# Shaping an antibody against 8-oxo-dGTP diphosphatase

Our target was a bacterial 8-oxo-dGTP diphosphatase, an enzyme that clears an oxidized nucleotide before it can enter DNA. The site lay mostly on strands, with neighbouring loops and helices, and mixed charged side chains with hydrophobic ones.

Here is the target's sequence: MEKFAIPCVAAIIEKIINNEKYILIQTRQKENGAETNGMLEVPAGKIREYENIFEALRREVREETGLTITKILGEDKKISNLIKGNEVISYTPYCITQNLSGAYSIILNTFLCEAEGELLTETNESQNIHWIKIEELKKILKNNPEKIFLLHINALQKYLGI

And here is the antibody Fv we started from: VH: QVQLVQSGAEVKKPGASVKVSCKGSGYTFTFKLIHWVRQAPGQRLEWIGEINPEYRDTKYNQKFKGRVTLTVDISASTAYMELSSLRSEDTAVYYCARVGSILTLELDIWGQGTLVTVSS VL: DVVMTQSPLSLPVTPGEPASISCRSSQSLQEGHKPPKLNWYLQKPGQSPQLLIYGADYRESGVPDRFSGSGSGTDFTLKISRVEAEDVGVYYCMQVRHDPYTFGQGTKVEIK

This is the structural model for those sequences.
Amino acid sequence: MEKFAIPCVAAIIEKIINNEKYILIQTRQKENGAETNGMLEVPAGKIREYENIFEALRREVREETGLTITKILGEDKKISNLIKGNEVISYTPYCITQNLSGAYSIILNTFLCEAEGELLTETNESQNIHWIKIEELKKILKNNPEKIFLLHINALQKYLGI
Amino acid sequence: QVQLVQSGAEVKKPGASVKVSCKGSGYTFTFKLIHWVRQAPGQRLEWIGEINPEYRDTKYNQKFKGRVTLTVDISASTAYMELSSLRSEDTAVYYCARVGSILTLELDIWGQGTLVTVSS
Amino acid sequence: DVVMTQSPLSLPVTPGEPASISCRSSQSLQEGHKPPKLNWYLQKPGQSPQLLIYGADYRESGVPDRFSGSGSGTDFTLKISRVEAEDVGVYYCMQVRHDPYTFGQGTKVEIK
């Protein structure tokens, strides 16, 4: 049986606290996560069949963090068409990451976002959900990149300019 | 409908102070930064500063350092700009504006403006 | 302070014709691979400014698609593909990367 890559979304959620820039980060906690549990990640999840990718991102962020996305950078540039009863959208994420080895084949669409609301303390898939300073995250990526879930490293390096 | 409504026009003498109010409605006041911008007659727009209502942290254009104070009353969904030691060159229309997104810092909603006239 | 220079300062146009406004920054408005910190506003006669374009090339909701923005680094452009009578007013670019935030001089668009 032919196997296919799993389409996913991820959110880099920015916030300004006391004139400093933060993003939302969490500690990975999956039931069968094994070696990846305890790693730092941004909110992420799978796109459901025929689910609008922006709806998928909103759903995953709310489910994992309790926050409601108020802005997704790039959503305003999407192209939508309905042709002979077939709806299609075209879009550009901030970064697309694909792993070429490992337990799961993922195509991860990462978006820059803003959100509001109260954080959850933990979910089935994450814990220690908190805001991290950009400069602290830079230090982690430079000194201890192995602490970051692999699929987020490239997008975060791009975001941080490192 | 999202809107910002400012207090009415003011006439002041040199050396006095003015406090302009800006009431937000139709959105959660604490989630959006508020900027203050002025425009003297026939001149370009000039940024005065910003306030984050959630944490009350401020940023000021150093041109106004020591003369401007930005505050908020969260329970009234109102931002205030106070400018002291007024001079004739402070005659301008003063605007409050909301930041739509911190990703791009765009001013998506503007108040109607408050004319402050400083004359002897 | 970062100096924002607009060109032209006065732009008489014939309705239906295209218009183009340049905005140049004395320092880069590019923040890595993020959108440039450059926004465009229109101030119609007697009105408050209104947002047209944010992040150099994102059109604000409700703004007609005849408006488009482009540029990166220090050089930015606002284009109007077919000017209409309601487009008259003063156009400002604003940089929001460097403290203090600064505006261009304005470009007055008017019907000739």
């Amino acid at each position: 049986m032919e196997k296919f890559a799993i389409p996913c979304v991820a959110a880099i959620i920015e916030k300004i606290i006391n004139n400093e820039k933060y993003i939302l980060i969490q500690t990975r906690q999956k039931e069968n996560g094994a070696e990846t549990n305890g790693m730092l990640e941004v909110p992420a999840g799978k796109i459901r069949e025929y689910e609008n990718i922006f709806e998928a991102l909103r759903r995953e962020v709310r489910e994992e963090t309790g926050l409601t996305i108020t802005k997704i950078l790039g959503e305003d540039k999407k192209i939508s068409n309905l042709i002979k009863g077939n709806e299609v959208i075209s879009y550009t994420p901030y970064c697309i990451t694909q792993n070429l080895s490992g337990a799961y084949s993922i195509i991860l669409n990462t978006f820059l976002c803003e959100a509001e609301g109260e954080l959850l303390t933990e979910t089935n898939e994450s814990q220690n959900i908190h805001w991290i300073k950009i400069e602290e995250l830079k230090k982690i990526l430079k000194n201890n990149p192995e602490k970051i879930f692999l699929l987020h490293i490239n997008a975060l390096q791009k975001y941080l300019g490192i | 409908q999202v809107q910002l409504v400012q207090s009415g026009a003011e006439v002041k003498k040199p050396g006095a102070s003015v406090k302009v109010s800006c009431k937000g409605s139709g959105y959660t006041f604490t989630f959006k930064l508020i900027h203050w911008v002025r425009q003297a007659p026939g001149q370009r727009l000039e940024w005065i500063g910003e306030i984050n209502p959630e944490y009350r942290d401020t940023k000021y254009n150093q041109k106004f350092k020591g003369r401007v104070t930005l505050t908020v009353d969260i329970s009234a969904s109102t931002a205030y700009m106070e400018l002291s030691s007024l001079r004739s060159e402070d005659t301008a229309v003063y605007y409050c504006a909301r930041v739509g997104s911190i990703l791009t810092l765009e001013l998506d909603i503007w108040g109607q403006g408050t004319l402050v006239t400083v004359s002897s | 302070d970062v100096v924002m220079t607009q060109s032209p300062l006065s732009l008489p146009v014939t309705p239906g014709e295209p218009a183009s406004i340049s905005c140049r920054s004395s320092q880069s408005l590019q923040e890595g691979h993020k959108p440039p910190k450059l926004n465009w506003y229109l101030q119609k006669p007697g009105q408050s400014p209104q947002l047209l374009i944010y992040g150099a090339d994102y059109r604000e909701s409700g703004v007609p698609d005849r408006f488009s923005g482009s540029g990166s680094g220090t050089d930015f452009t606002l284009k109007i593909s077919r000017v209409e009578a309601e487009d008259v007013g003063v156009y400002y670019c604003m940089q929001v990367r460097h403290d203090p935030y600064t505006f261009g001089q304005g470009t007055k668009v008017e019907i000739k």

Nothing was measured in a lab: every structure and every outcome came from computer prediction. I'll number residues sequentially along each chain. Antibody residues carry VH or VL, for the heavy or light chain, and all others belong to the target. Each trial was built on the best design so far and compared with it.

## Trial 1: VL p.Asp57Pro

With VL p.Asp57Pro, the antibody was predicted to bind far worse. The aspartate, in CDR-L2, had formed a salt bridge with target Lys77. Proline removes that charge and constrains the backbone. Either could have mattered, but the variant could not be placed reliably on the target.

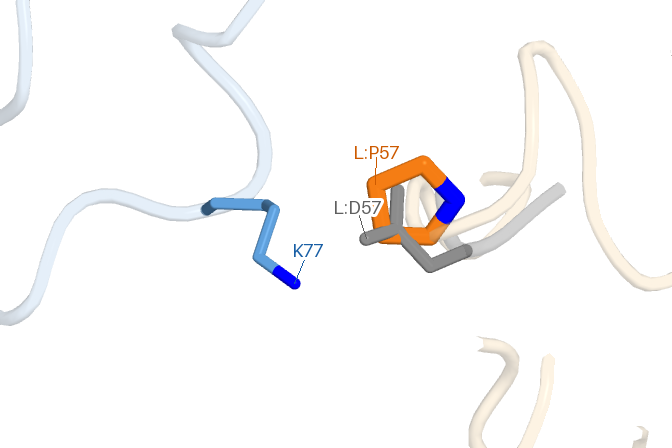
VL p.Asp57Pro beside Lys77, with the old side chain in gray, the new in orange and the target in blue. These views use one predicted model apiece and draw its polar contacts as dashes; the text counts only contacts that most of the models share.

## Trial 2: VH p.Ile102Glu

VH p.Ile102Glu also made predicted binding far worse. This CDR-H3 isoleucine had nestled against Glu14, Lys15, Ile16 and Glu114, its backbone hydrogen-bonded to Glu114. The new complex was too uncertain to interpret, but an acid was probably a poor replacement for hydrophobic packing among glutamates.

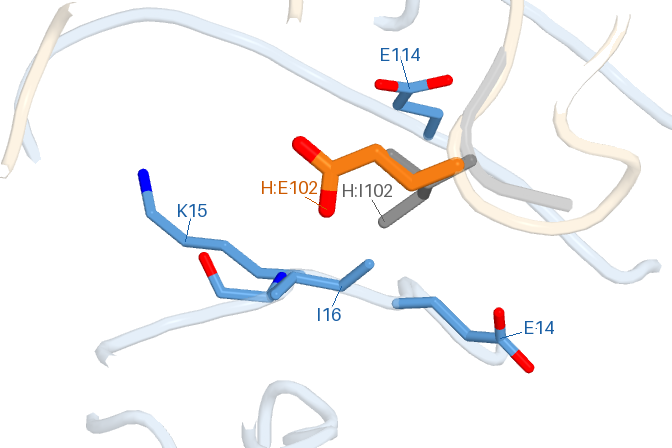
VH p.Ile102Glu, overlaid on the earlier design's pose, with target Glu14, Lys15, Ile16 and Glu114.

## Trial 3: VH p.Asp57Lys

Next came VH p.Asp57Lys, predicted to bind much worse. The CDR-H2 aspartate had rested against Asn18 and Asn19 and hydrogen-bonded to the Asn19 backbone. Lysine is longer and cannot accept such a bond, a plausible explanation, though no dependable structure emerged.

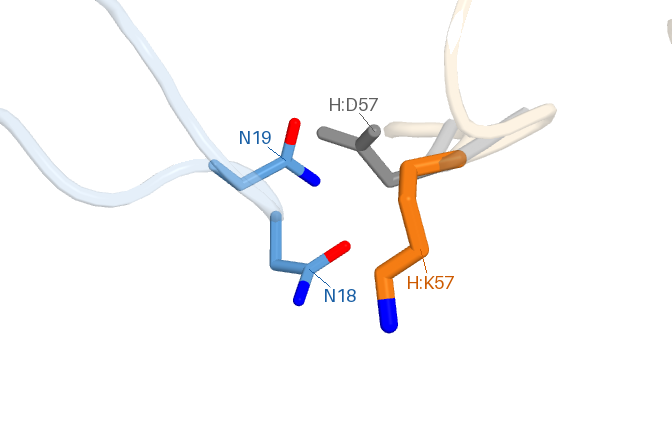
VH p.Asp57Lys next to target Asn18 and Asn19.

## Trial 4: VH p.Leu33Ile and VL p.Asp57Phe

Together, VH p.Leu33Ile and VL p.Asp57Phe gave a design predicted to bind far worse. VH position 33, in CDR-H1, only grazed Ile16 before and after. VL Phe57 had a backbone hydrogen bond to Lys77, but the salt bridge was gone. I suspect that loss, given the first trial, although these substitutions were not separated.

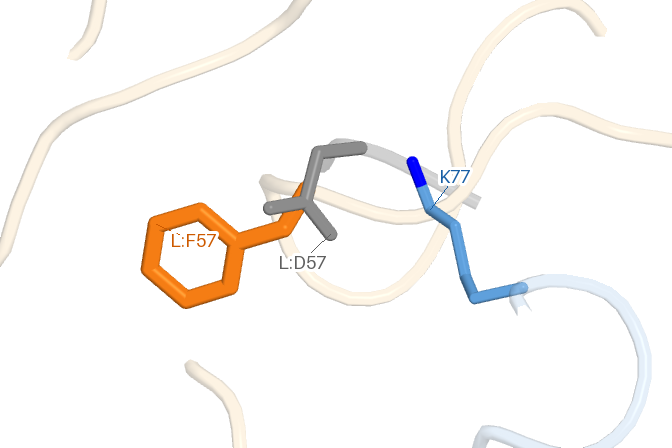
VL p.Asp57Phe beside target Lys77.

## Trial 5: VL p.Lys34Tyr

The design with VL p.Lys34Tyr was predicted to bind better, and the substitution was carried forward. The CDR-L1 lysine had paired with Glu14 and touched Tyr159, but sat near the positive Lys21. Tyrosine hydrogen-bonded to both Glu14 and Lys21 and lay against Glu14. A neutral hydroxyl can serve partners of either charge, which may explain the gain. Elsewhere, VL Lys37 no longer crowded Lys21, and VH Lys32 gained a salt bridge with Glu116.

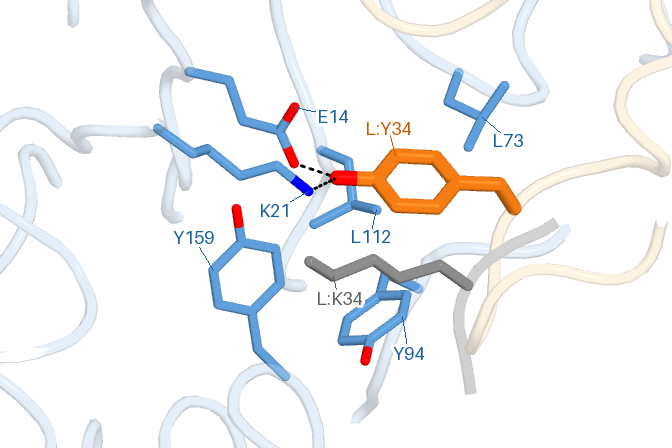
VL p.Lys34Tyr among target Glu14, Lys21, Leu73, Tyr94, Leu112 and Tyr159.

## Trial 6: VL p.Tyr34Arg

At the same position, VL p.Tyr34Arg made predicted binding far worse. Arginine gave up the hydrogen bonds to Glu14 and Lys21, instead leaning on Tyr159 and bonding to its backbone. It brought positive charge back near Lys21 without pairing with Glu14, perhaps leaving the repulsion uncompensated.

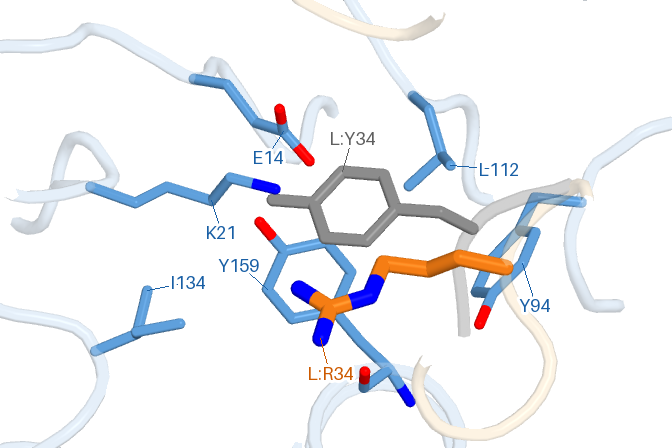
VL p.Tyr34Arg near target Glu14, Lys21 and Tyr159, with the old binder overlaid on the new pose.

## Trial 7: VH p.Asp57Thr and VH p.Ser101Gly

Predicted binding was much worse with VH p.Asp57Thr and VH p.Ser101Gly. The aspartate had held the loop at Asn18 and Asn19, while the CDR-H3 serine had touched Lys71 and hydrogen-bonded to Glu114. Glycine has no hydroxyl to offer, but with a paired change and no trustworthy structure, we cannot assign the blame.

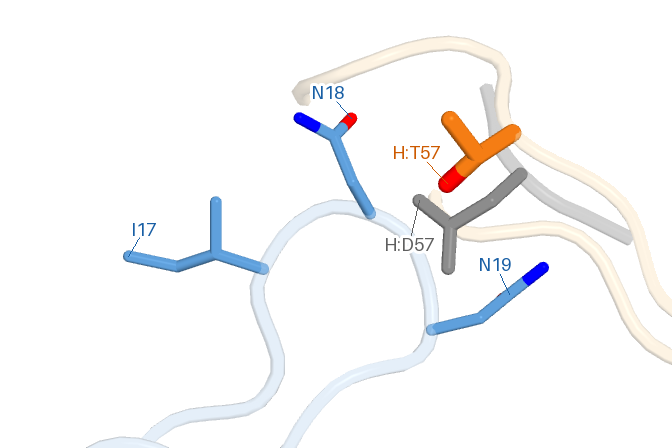
VH p.Asp57Thr alongside target Ile17, Asn18 and Asn19.

## Trial 8: VH p.Thr30Ile and VL p.Tyr58Asn

With VH p.Thr30Ile and VL p.Tyr58Asn, the antibody was predicted to bind better, and both were kept. VH position 30, in CDR-H1, had no lasting target contact in either form. In CDR-L2, a tyrosine lying against Asp76 and Lys77 became an asparagine hydrogen-bonded to Lys77. VH Leu103 also gained packing against Leu73 and Glu114. A small amide may suit that charged helical patch, but neither substitution was tested alone.

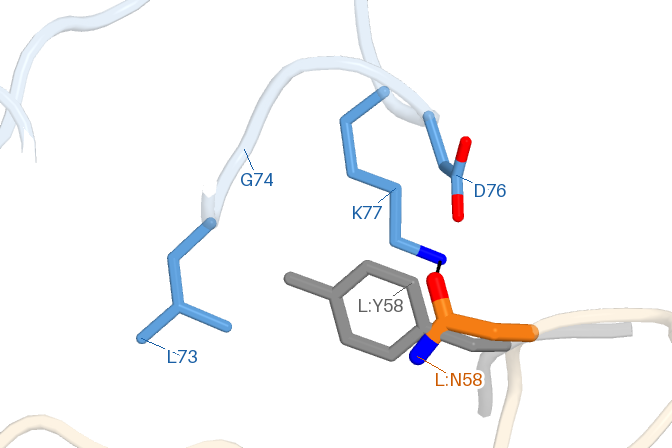
VL p.Tyr58Asn with target Leu73, Gly74, Asp76 and Lys77.

## Trial 9: VH p.Phe31Asp

The VH p.Phe31Asp variant was predicted to bind worse. In CDR-H1, the phenylalanine had covered Glu116 and Gly117. Aspartate still touched Glu116, but set one negative charge beside another. Repulsion and the missing ring probably both contributed.

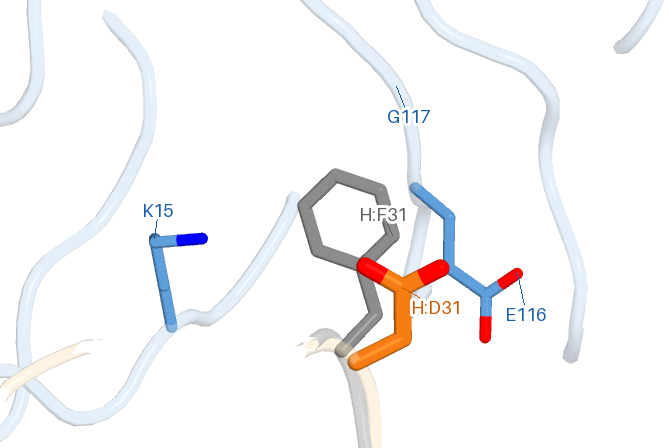
VH p.Phe31Asp near target Lys15, Glu116 and Gly117.

## Trial 10: VH p.Tyr55Phe

VH p.Tyr55Phe left predicted binding about the same and was not kept. Either ring at this CDR-H2 position rested on Lys15 and Ile17, suggesting that the hydroxyl added little.

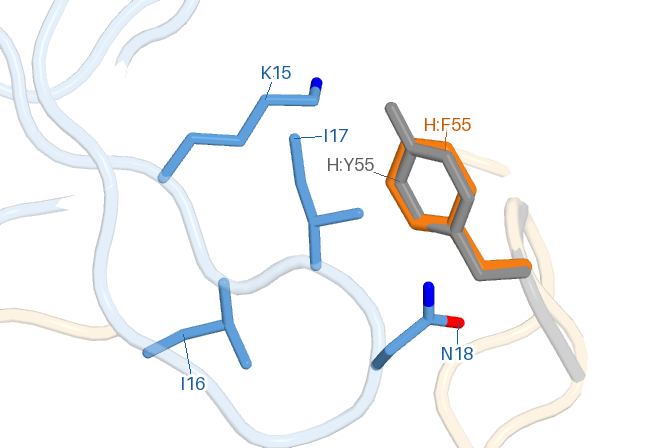
VH p.Tyr55Phe beside target Lys15, Ile16, Ile17 and Asn18.

## Trial 11: VH p.Tyr55Leu and VL p.Tyr34Arg

Combining VH p.Tyr55Leu with VL p.Tyr34Arg gave worse predicted binding. Leucine reached Ile17 but not Lys15. Nearby, VH Asn52 lost its hydrogen bond to the Ile16 backbone, and VH Asp57 let go of Asn19. The arginine again sat near Lys21, this time with a salt bridge to Glu14. This trial alone could not distinguish their effects.

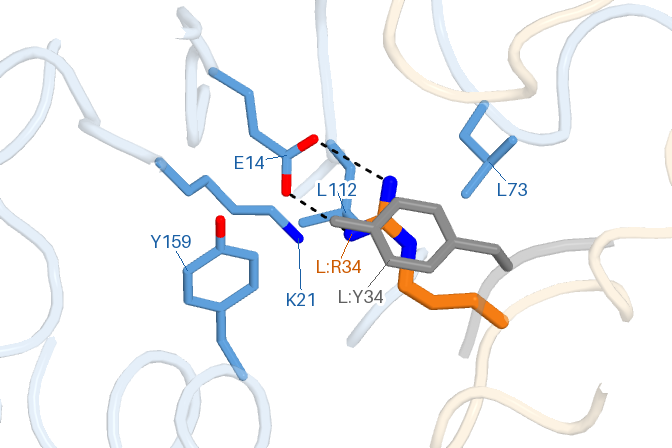
VL p.Tyr34Arg among target Glu14, Lys21, Leu73, Leu112 and Tyr159.

## Trial 12: VL p.Tyr34Arg

By itself, VL p.Tyr34Arg now yielded a design predicted to bind about as well, and tyrosine stayed. Arginine replaced tyrosine's hydrogen bonds with a Glu14 salt bridge and packing against Leu112, perhaps offsetting its closeness to Lys21.

Notice that the same substitution had been very costly in trial 6, before VH Ile30 and VL Asn58 arrived, when that bridge did not form. Background evidently mattered. The result also pointed to VH p.Tyr55Leu as the liability in trial 11.

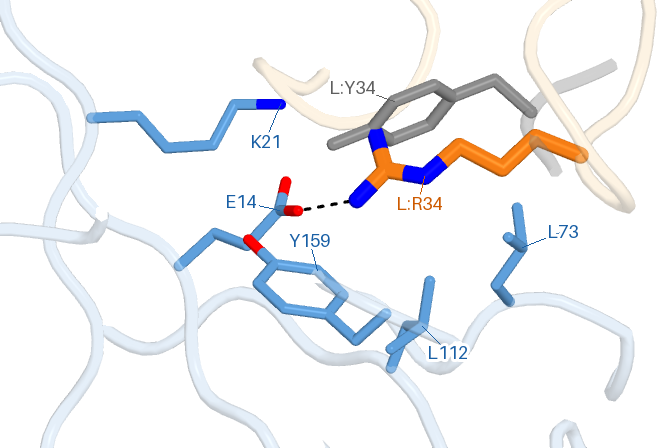
VL p.Tyr34Arg with target Glu14, Lys21, Leu73, Leu112 and Tyr159.

## Trial 13: VH p.Tyr55Ile and VL p.Tyr54Trp

An antibody carrying VH p.Tyr55Ile and VL p.Tyr54Trp was predicted to bind far worse. Like leucine, isoleucine missed Lys15, and the bond from VH Asn52 to Ile16 disappeared. In the VL framework, tryptophan touched Asp76 but lacked tyrosine's hydrogen bonds to Lys71 and Asp76. Either change could have hurt, despite a new salt bridge from VH Glu106 to Lys71.

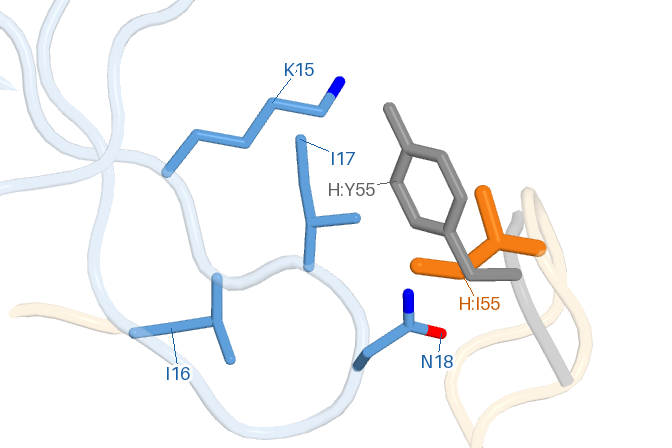
VH p.Tyr55Ile next to target Lys15, Ile16, Ile17 and Asn18.

## Trial 14: VH p.Ile102Tyr and VL p.Tyr54Gln

VH p.Ile102Tyr with VL p.Tyr54Gln likewise made predicted binding far worse. The new tyrosine retained Ile16 and Glu114 but lost Glu14 and Lys15, and neighbouring VH Ser101 lost its hydrogen bond to Glu114. The glutamine bonded to Lys71 but not Asp76. The ring may have been too bulky and the glutamine too short, though neither was tested separately.

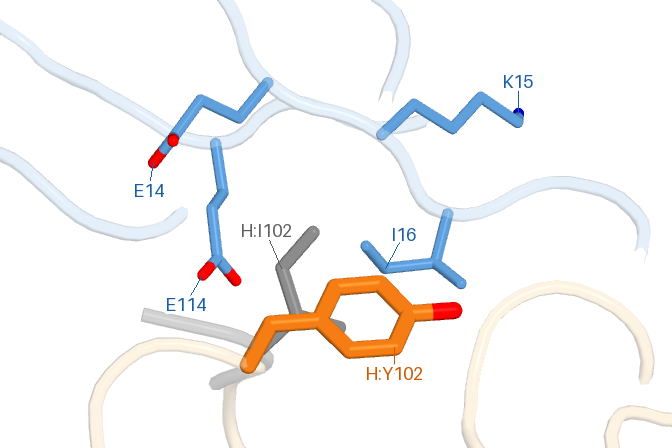
VH p.Ile102Tyr amid target Glu14, Lys15, Ile16 and Glu114.

## Trial 15: VL p.Arg97Lys

After VL p.Arg97Lys, predicted binding was essentially unchanged, and arginine remained. The substitution preserved the charge at a CDR-L3 position where neither residue consistently met the target.

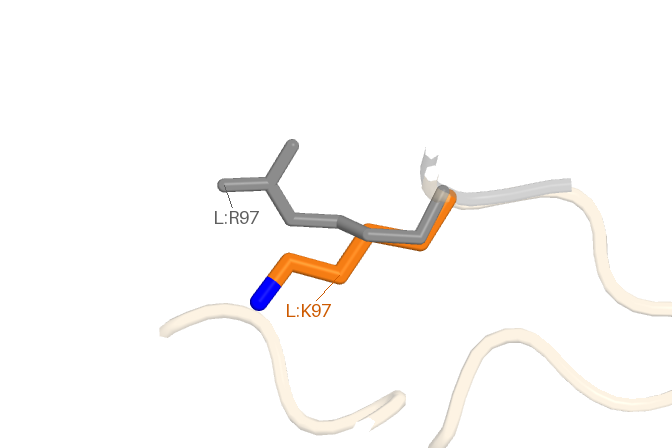
VL p.Arg97Lys, with no target residue close enough to draw.

## Trial 16: VH p.Tyr55Phe and VL p.Val96Ile

Pairing VH p.Tyr55Phe with VL p.Val96Ile made little difference to predicted binding, and neither was retained. Phenylalanine again preserved the packing against Lys15 and Ile17, while VL position 96, in CDR-L3, had no persistent contact before or after.

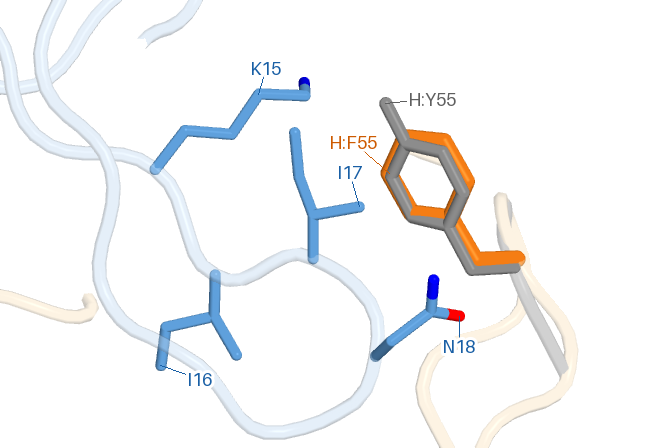
VH p.Tyr55Phe with target Lys15, Ile16, Ile17 and Asn18.

## Trial 17: VH p.Tyr55Phe and VL p.His33Phe

The variant with VH p.Tyr55Phe and VL p.His33Phe was predicted to bind about equally well and was set aside. The VH ring held its usual contacts. In CDR-L1, phenylalanine kept histidine's packing against Tyr94 and Leu112 but lost Tyr159, apparently at little net cost.

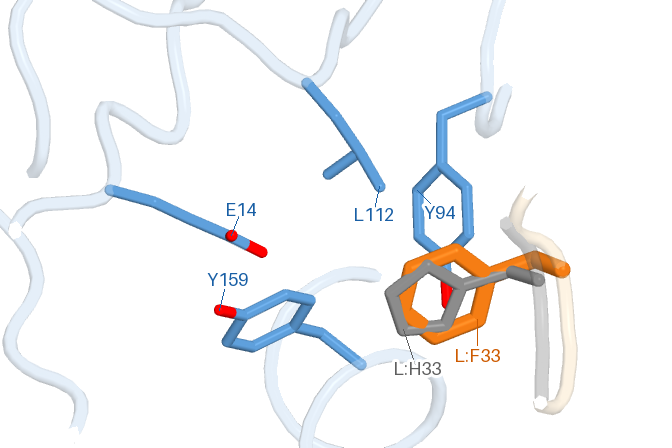
VL p.His33Phe near target Glu14, Tyr94, Leu112 and Tyr159.

## What this target wants from a binder

The best design overall carried VH p.Thr30Ile, VL p.Lys34Tyr and VL p.Tyr58Asn, and was predicted to bind far better than the start, with a confidently modelled interface.

Here is its sequence: VH: QVQLVQSGAEVKKPGASVKVSCKGSGYTFIFKLIHWVRQAPGQRLEWIGEINPEYRDTKYNQKFKGRVTLTVDISASTAYMELSSLRSEDTAVYYCARVGSILTLELDIWGQGTLVTVSS VL: DVVMTQSPLSLPVTPGEPASISCRSSQSLQEGHYPPKLNWYLQKPGQSPQLLIYGADNRESGVPDRFSGSGSGTDFTLKISRVEAEDVGVYYCMQVRHDPYTFGQGTKVEIK

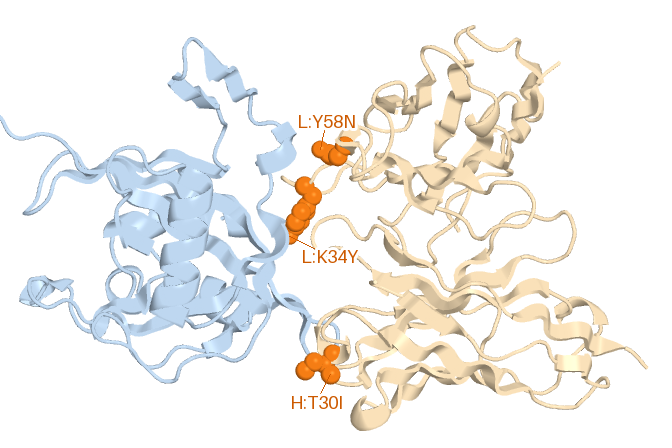
The final complex, with the target in pale blue, the antibody in pale orange and the side chains changed from the start as orange spheres.

So what should you take away? In VH, the predictions favored hydrophobic Ile102 and Leu103 against the target strands bearing Glu14 and Glu114, with VH Ser101 supplying a hydroxyl. They favored aromatic rings at VH 31, over Glu116, and at VH 55, over Lys15 and Ile17, where tyrosine and phenylalanine served alike. Aspartate remained the choice at VH 57, facing the asparagine loop.

In VL, they favored polar partners for the target's charges: VL Tyr34 between Glu14 and Lys21, VL Tyr54 reaching Lys71 and Asp76, and VL Asp57 and VL Asn58 at Lys77. Remember that the evidence for VH 101, VL 54 and VL 58 came only from paired substitutions, and VH 103 was never varied.

The predictions argued against acids at VH 31 or VH 102, against replacing either chain's Asp57, and against branched aliphatic side chains at VH 55. Positive charge at VL 34 was a gamble: at best it matched tyrosine, and in another background it was predicted to bind far worse.